Changing a minibinder against a DUF1284 domain-containing protein

The target is a DUF1284 domain-containing protein from Enterobacteriaceae.

Target sequence: MTIRLRGHHLLCLLTYKGNGYTPDFSLNFNRIVRRLSRGEEAVIVAGADDVCQPMLCQPDFHCADDHSSEIDGQALADIGRLLDEDLSPGHRIVFDANNVKRLRRAFLSGEIRTACQSCSWLAHCNKIAENDFRQTRLKPHTFEHDKQIIAVNRRL

Starting binder (90 residues): SDEEEEDELADEVYAGYMKNQYEMLMHMMEYEIEQERRRLSGGGDSLSEADERELERFRERKQREYERRYQRDKRQFEEFMERRRREKAQ

In silico complex, binder last:
């Protein structure tokens, strides 16, 4: 089953450590990040995505408002420039080791952080990136790990 | 099994959840205090005595605000853990 991700959540994944708005949000986000780390494909969507689901009835969460849509567009534009791709709803993406490494490098430099500038978690995410993304939960396999898997058990 | 996988995911969420929430809240609070310091100093390295007192009042307000947010998160986490215990007992 394909994971549905809105634009600005492509950025939040990079620094996610298991914190969140509520424990239910974090349980869901951990579930999603674990699937992505295993190589499951995501599809870019507009509006509320799979990360939003536990928060749809919460008074402090505005996943469908104009501001959320604006920061989605900003994130997709920034990441699209980085990857030289036209990222829009319907576009599919895999968070493999190379993509995550590239994205985290650009995140640390600030190159893809337009959407983050209005986020209440900005300072927290800055500190995570400055600490070399230690203890973050999105952990795709490295090239060396993938090479060993291919040599022993072929992946499709 | 699906039940074993769900338990593992829940255990990952629980491990250090309140520590992670505290860390996040402290990062946010420290940032706000630093932004207020910069506003008062005009970007400089020092504050007048009056501005130092204003900054200390601001810090105290933010400490109370973030303590309330931490206690809210703690109550939510405790309710989550209680709900999980009831669900597993069924």
């Amino acid at each position: 089953m394909t994971i549905r991700l809105r634009g600005h959540h492509l950025l939040c994944l990079l620094t996610y450590k298991g914190n969140g708005y509520t424990p239910d949000f974090s349980l869901n986000f951990n579930r999603i990040v674990r699937r992505l780390s295993r190589g499951e494909e995501a599809v870019i969507v507009a509006g509320a995505d799979d990360v939003c689901q536990p928060m749809l009835c919460q008074p402090d969460f505005h996943c469908a408002d104009d501001h959320s849509s604006e920061i989605d567009g900003q994130a997709l534009a920034d990441i699209g420039r980085l990857l030289d791709e036209d990222l829009s709803p319907g576009h599919r993406i895999v968070f493999d080791a190379n993509n995550v490494k590239r994205l985290r490098r650009a995140f640390l430099s600030g190159e893809i952080r337009t959407a983050c500038q209005s986020c209440s978690w900005l300072a927290h995410c800055n500190k995570i990136a400055e600490n070399d993304f230690r203890q973050t939960r999105l952990k795709p396999h490295t090239f060396e790990h993938d090479k060993q898997i291919i040599a022993v058990n072929r992946r499709l | 099994s699906d039940e074993e996988e769900e338990d593992e995911l829940a255990d990952e969420v629980y491990a250090g959840y309140m520590k992670n929430q505290y860390e996040m809240l402290m990062h946010m609070m420290e940032y706000e205090i630093e932004q207020e310091r910069r506003r008062l100093s005009g970007g400089g390295d020092s504050l007048s005595e009056a501005d130092e007192r204003e900054l200390e009042r601001f810090r105290e307000r933010k400490q109370r605000e973030y303590e309330r947010r931490y206690q809210r998160d703690k109550r939510q986490f405790e309710e989550f853990m209680e709900r999980r215990r009831r669900e597993k007992a069924q």

All structures and binding outcomes here came from computer models, and none was measured.

Design 1. With glutamate 12 changed to isoleucine, the modelled complex seemed just as tightly bound as the template (the best design so far, here the starting binder). Glu12, in the binder's first helix, had only grazed the target's Arg34 and Arg137, and isoleucine made no lasting contact. There was apparently little to lose, and the change was not kept.

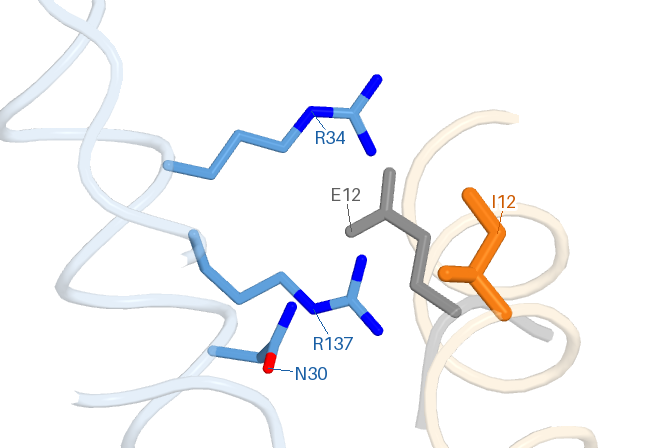
Glutamate 12 to isoleucine near target Asn30, Arg34 and Arg137, with the old side chain gray, the new one orange and target residues blue. Throughout, dashed lines are the polar contacts of just the one model drawn; a bond that most other predictions lack is treated as absent in the text.

Design 2. Methionine 24 to glutamate, set against the template for predicted binding, gave the template a large advantage. Met24, further along the first helix, had nestled against the target's Asn19, Trp121 and His124. The variant could not be placed on the target with confidence. Pushing a charge against those rings, in place of a greasy side chain, was probably costly.

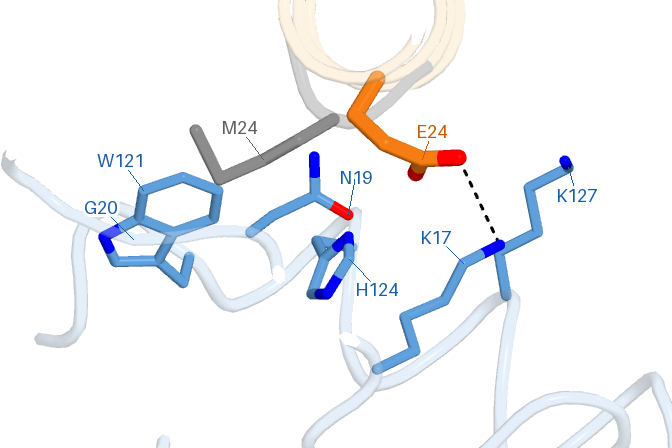
Methionine 24 to glutamate, with target residues including Asn19, Trp121 and His124.

Design 3. Changing tyrosine 31 to leucine was expected to weaken the complex. Both side chains rested on the target's Ala123 from the first helix, but the neighbors fared differently. The binder's Glu23 lost its salt bridge to target Lys17, and its His27 lost both hydrogen bonding and packing with target His124. A new hydrogen bond from binder Gln21 to target Asn19 did not compensate. The flat ring may have helped seat this stretch of helix.

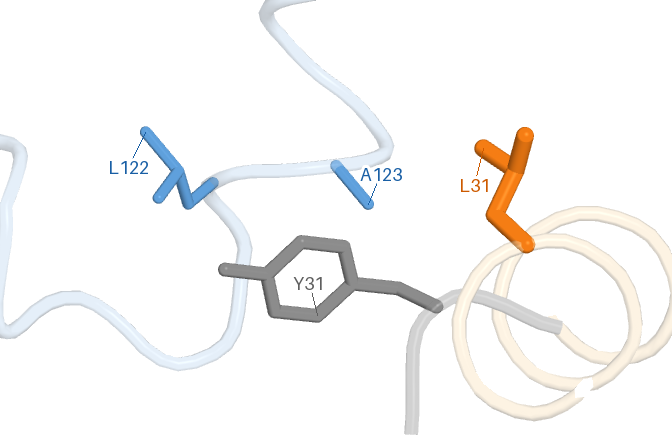
Tyrosine 31 to leucine beside target Leu122 and Ala123.

Design 4. The binder with methionine 24 changed to asparagine was predicted to bind far less avidly than the template. As with glutamate, no reliable binding arrangement emerged. Asparagine is neutral, so charge alone could not explain both results. More likely, the patch formed by target Asn19, Trp121 and His124 needed a long nonpolar side chain.

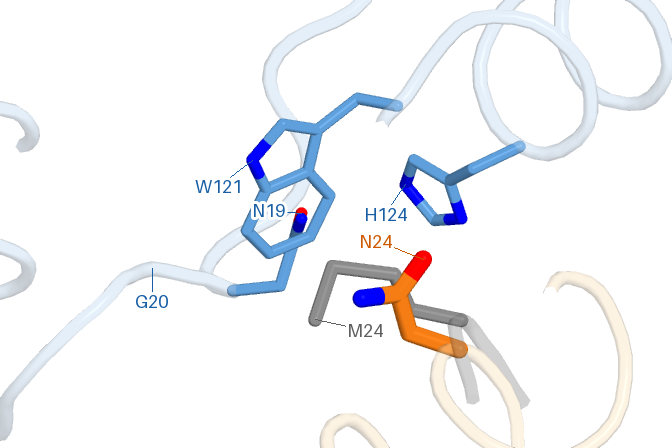
Methionine 24 to asparagine among target Asn19, Gly20, Trp121 and His124.

Design 5. For leucine 9 to isoleucine, predicted affinity improved over the template. Leu9, early in the first helix, had lain against the target's Arg31 and Arg34, whose long carbon stems can accommodate a hydrophobic partner. Isoleucine kept those contacts and also reached target Asn30. The two residues are isomers, so the gain probably came from shape, with the branch closer to the backbone fitting this surface better. This design became the template.

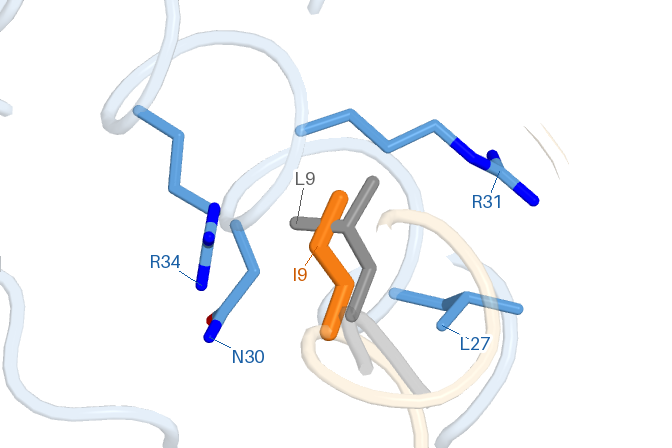
Leucine 9 to isoleucine with target Leu27, Asn30, Arg31 and Arg34.

Design 6. With histidine 27 changed to tyrosine, the modelled complex seemed more loosely bound. Either ring could lie against the target's His124 and Lys127, but only histidine made a hydrogen bond to His124. Back along the helix, binder Tyr17 also came away from target Ser26, and binder Asn20 from target Asn19. The larger ring may have both sacrificed the bond and nudged the helix.

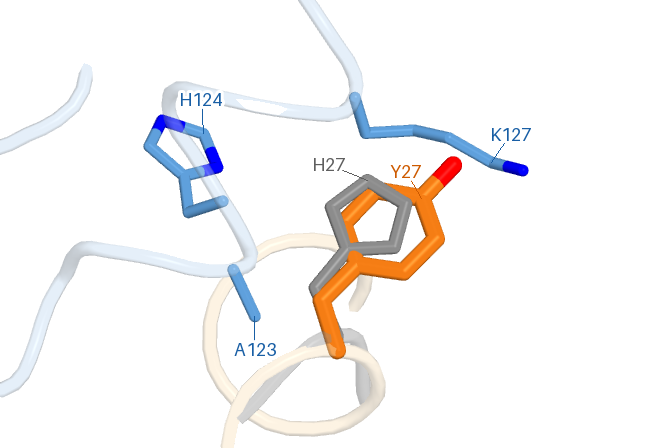
Histidine 27 to tyrosine near target Ala123, His124 and Lys127.

Design 7. When glutamate 5 to glutamine was compared with the template, predicted binding favored the template. There, Glu5 formed salt bridges from the start of the first helix to the target's Arg34 and Arg38. Glutamine only brushed them, and the binder's Glu8 lost its bridge to Arg34 as well. Since glutamine is nearly the same shape as glutamate, the missing charge was the likely cause.

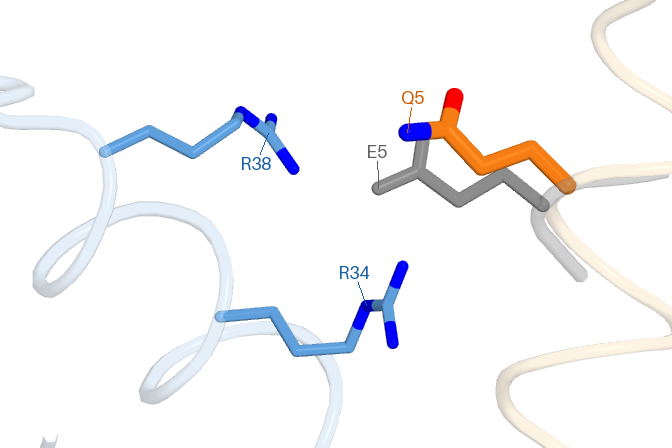
Glutamate 5 to glutamine facing target Arg34 and Arg38.

Design 8. Changing glutamine 21 to serine was expected to leave binding about the same. Gln21 had hydrogen bonded from the middle of the first helix to the backbone of Gly20, in a target loop. The shorter serine merely skimmed target Asn19, and binder Met24 lost its contact with that same residue. These interactions apparently contributed little, and the template kept Gln21.

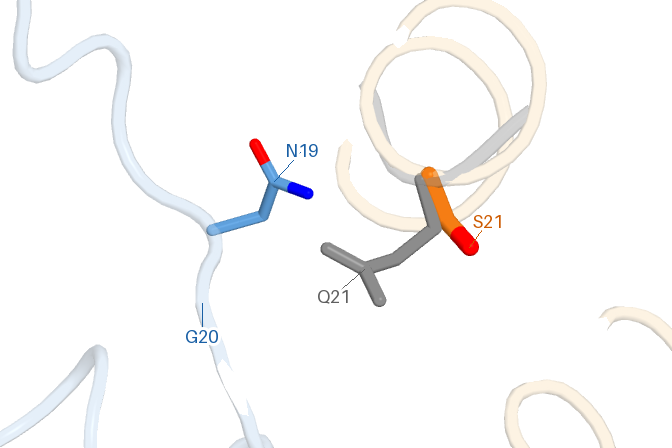
Glutamine 21 to serine beside target Asn19 and Gly20.

Design 9. The binder with glutamate 5 changed to tyrosine was predicted to hold the target less avidly than the template. Tyrosine leaned on target Arg38 and hydrogen bonded to it, but the salt bridges to Arg34 and Arg38 were gone. A neutral contact seemed a poor substitute for an opposite charge on this arginine-rich helix.

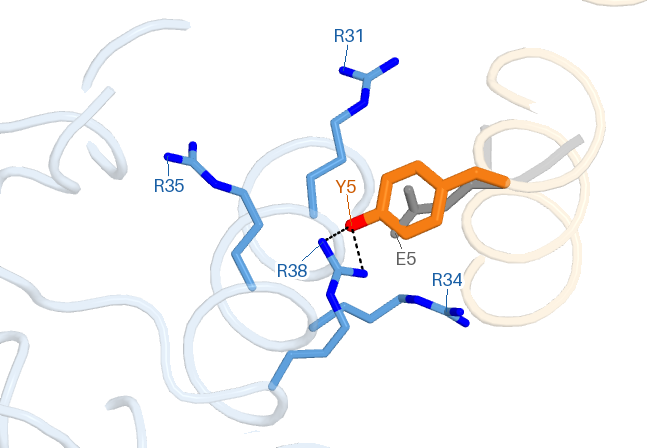
Glutamate 5 to tyrosine with target Arg31, Arg34, Arg35 and Arg38.

Design 10. For glutamate 4 to alanine, predicted affinity stayed about level with the template. Neither residue made a stable contact with the target. Together with the results next door at position 5, this suggested that the placement of a negative charge mattered more than the binder's overall acidity. Glu4 stayed.

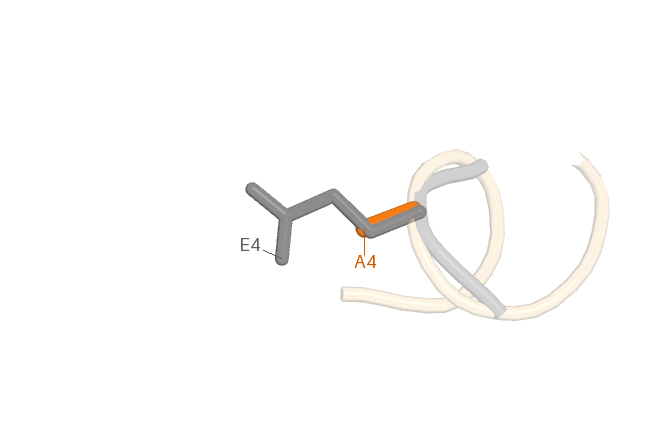
Glutamate 4 to alanine, with no target residue close enough to draw.

Design 11. With glutamate 8 changed to aspartate, the modelled complex seemed about as tight as before. Glu8, in the first helix, had a salt bridge to target Arg34, which the shorter aspartate could hardly reach. Binder Glu5 lost its bridge to Arg34 too. The bridges to Arg34 therefore looked dispensable, hinting that Arg38 was the more important partner for Glu5. The change was not kept.

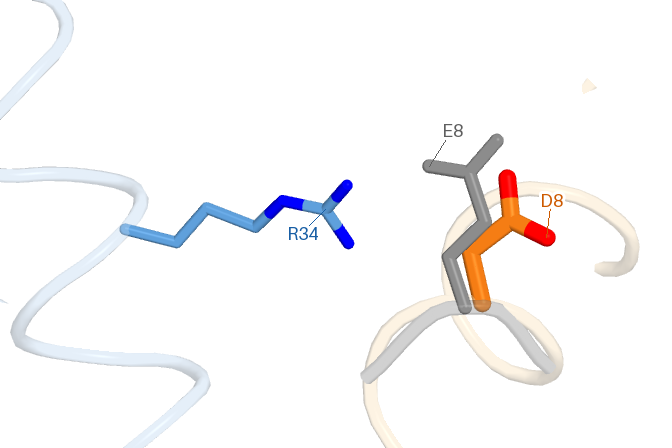
Glutamate 8 to aspartate opposite target Arg34.

Design 12. Tyrosine 31 to histidine against the template was roughly a tie in predicted binding. Histidine sat on target Ala123 as tyrosine had, without the losses nearby that came with leucine. That fitted a preference for a flat aromatic ring here, with no particular need for tyrosine's hydroxyl. The template retained Tyr31.

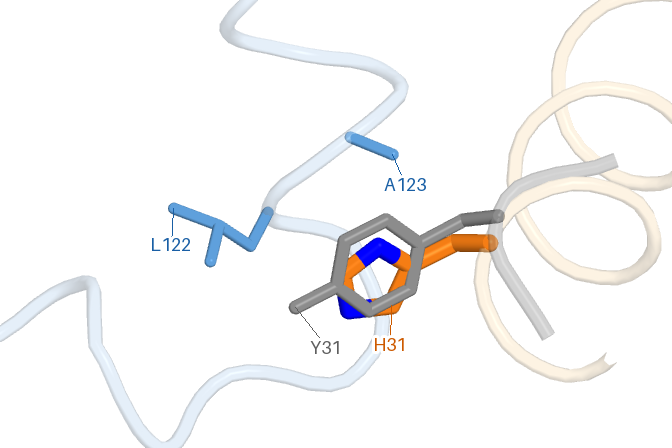
Tyrosine 31 to histidine beside target Leu122 and Ala123.

Design 13. Changing methionine 24 to phenylalanine was expected to weaken the complex. The ring still met target Trp121 and His124 but no longer touched Asn19. The binder also lost packing from Tyr17 to target Thr22, Asn20 to target Asn19, and Met28 to target Trp121, while Glu12 gained a hydrogen bond involving backbone with target Arg137. The penalty was smaller than for glutamate or asparagine, suggesting that nonpolar character helped but methionine's slim, flexible shape mattered too.

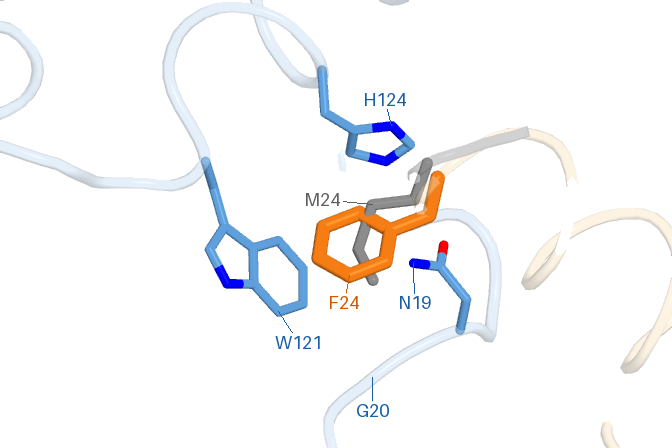
Methionine 24 to phenylalanine among target Asn19, Gly20, Trp121 and His124.

Design 14. The binder with tyrosine 17 changed to tryptophan was predicted to bind more avidly than the template. Tyr17, midway along the first helix, had rested on the target's Thr22, Pro23 and Ser26. Tryptophan stayed on Thr22 and Pro23 and formed a hydrogen bond to Ser26. New packing also appeared from binder Glu12 to target Arg137, Val13 to target Pro23, and Asn20 to target Gly18. The broad indole ring, which carries its own hydrogen bond donor, may have settled the helix more snugly. This design, carrying Ile9 and Trp17, became the template.

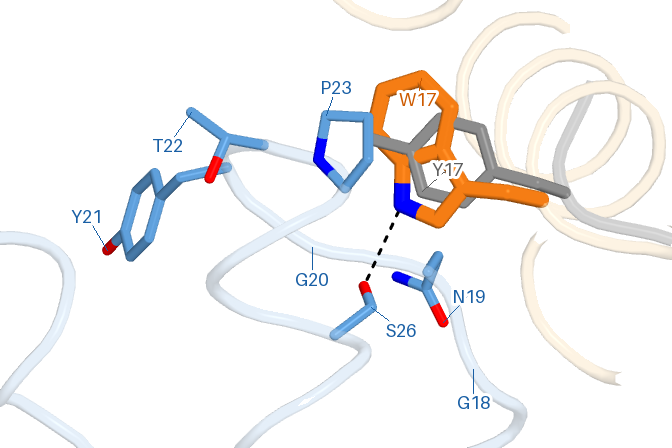
Tyrosine 17 to tryptophan with target residues including Thr22, Pro23 and Ser26.

Design 15. For glutamate 5 to tryptophan, predicted affinity fell below that of the template. Tryptophan lay against target Arg34 and Arg38, where glutamate had made salt bridges. Aromatic rings can stack favorably on arginine, but as with glutamine and tyrosine, whatever the neutral residue offered apparently did not repay the lost charge.

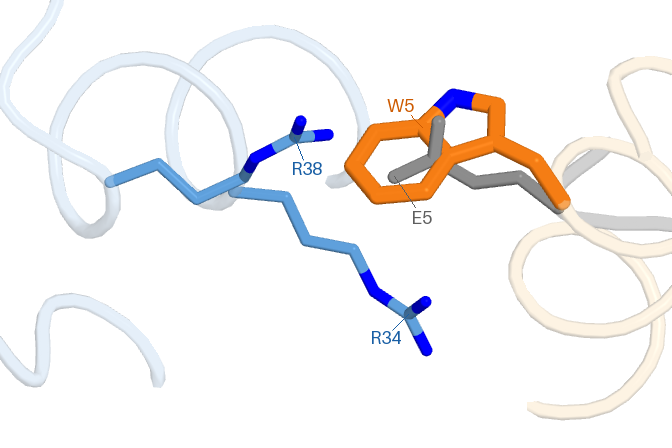
Glutamate 5 to tryptophan facing target Arg34 and Arg38.

Design 16. With arginine 83 changed to tyrosine, the modelled complex seemed less tightly bound. In the template, Arg83 reached from the binder's second helix to form a salt bridge with the target's Asp24. Tyrosine found no lasting partner on the target. Losing that charge pair was the simplest explanation, and it suggested that the second helix contributed directly to binding.

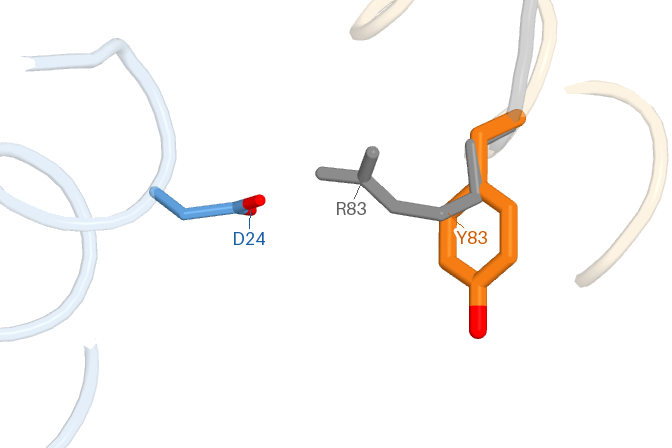
Arginine 83 to tyrosine near target Asp24.

Design 17. Glutamate 6 to methionine came out about even with the template in predicted binding. Glu6, early in the first helix, had both packed against target Arg31 and formed a salt bridge with it. Methionine gave up the bridge but touched both Arg31 and the target's Leu27. Meanwhile, binder Glu12 gained a hydrogen bond to target Asn30, and binder Phe80 lost contact with Leu27. The gains and losses may have cancelled, and Glu6 stayed.

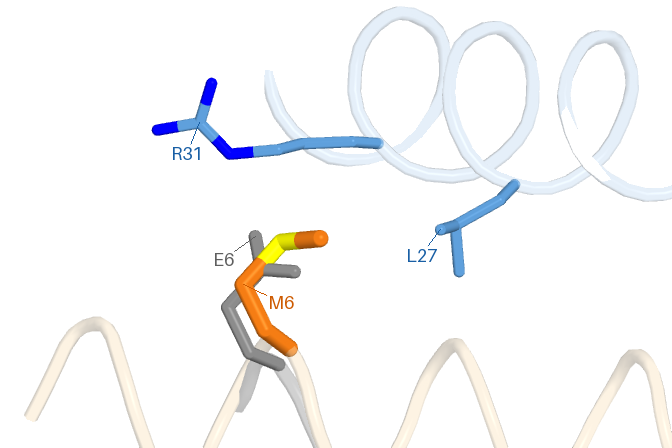
Glutamate 6 to methionine beside target Leu27 and Arg31.

The best binder overall was design 14, which combined leucine 9 to isoleucine with tyrosine 17 to tryptophan. It was predicted to bind far better than the starting binder, and its interface was modelled with confidence.

Final sequence: SDEEEEDEIADEVYAGWMKNQYEMLMHMMEYEIEQERRRLSGGGDSLSEADERELERFRERKQREYERRYQRDKRQFEEFMERRRREKAQ

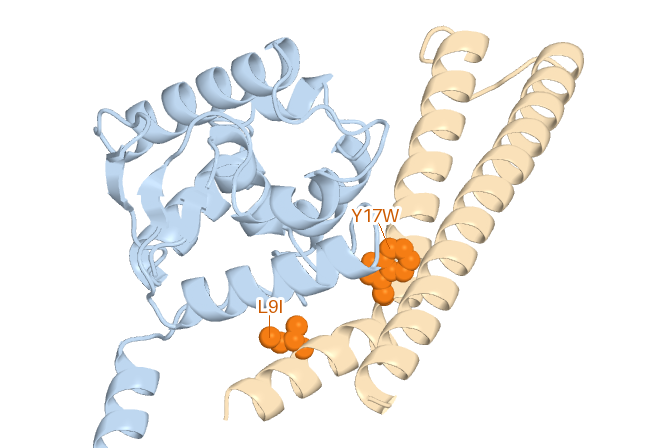
The final complex, with the target pale blue, the binder pale orange and the side chains that differ from the start as orange spheres.

For this target, the predictions favored a long first helix with well-fitted nonpolar side chains. That meant isoleucine at binder position 9 against target Leu27, Asn30, Arg31 and Arg34, and tryptophan at 17 covering target Thr22 and Pro23 while hydrogen bonding to Ser26. Position 24 was the most sensitive tested, and preferred flexible methionine against target Asn19, Trp121 and His124. Beyond it, the models favored histidine at 27 for its hydrogen bond to target His124, and an aromatic ring at 31 over target Ala123.

They also favored particular charge pairs: binder Glu5 with the target's arginines, probably Arg38 above all, and binder Arg83 with target Asp24. The binder's Val13, Asn20, Glu23, Met28, Phe77 and Phe80 made contacts too, but were never varied. Positions 4, 6, 8, 12 and 21 each tolerated the substitution tried. Going by the predictions, the things to avoid were polar or charged residues at 24 above all, then phenylalanine there, neutral replacements for Glu5, tyrosine at 27 or 83, and leucine at 31.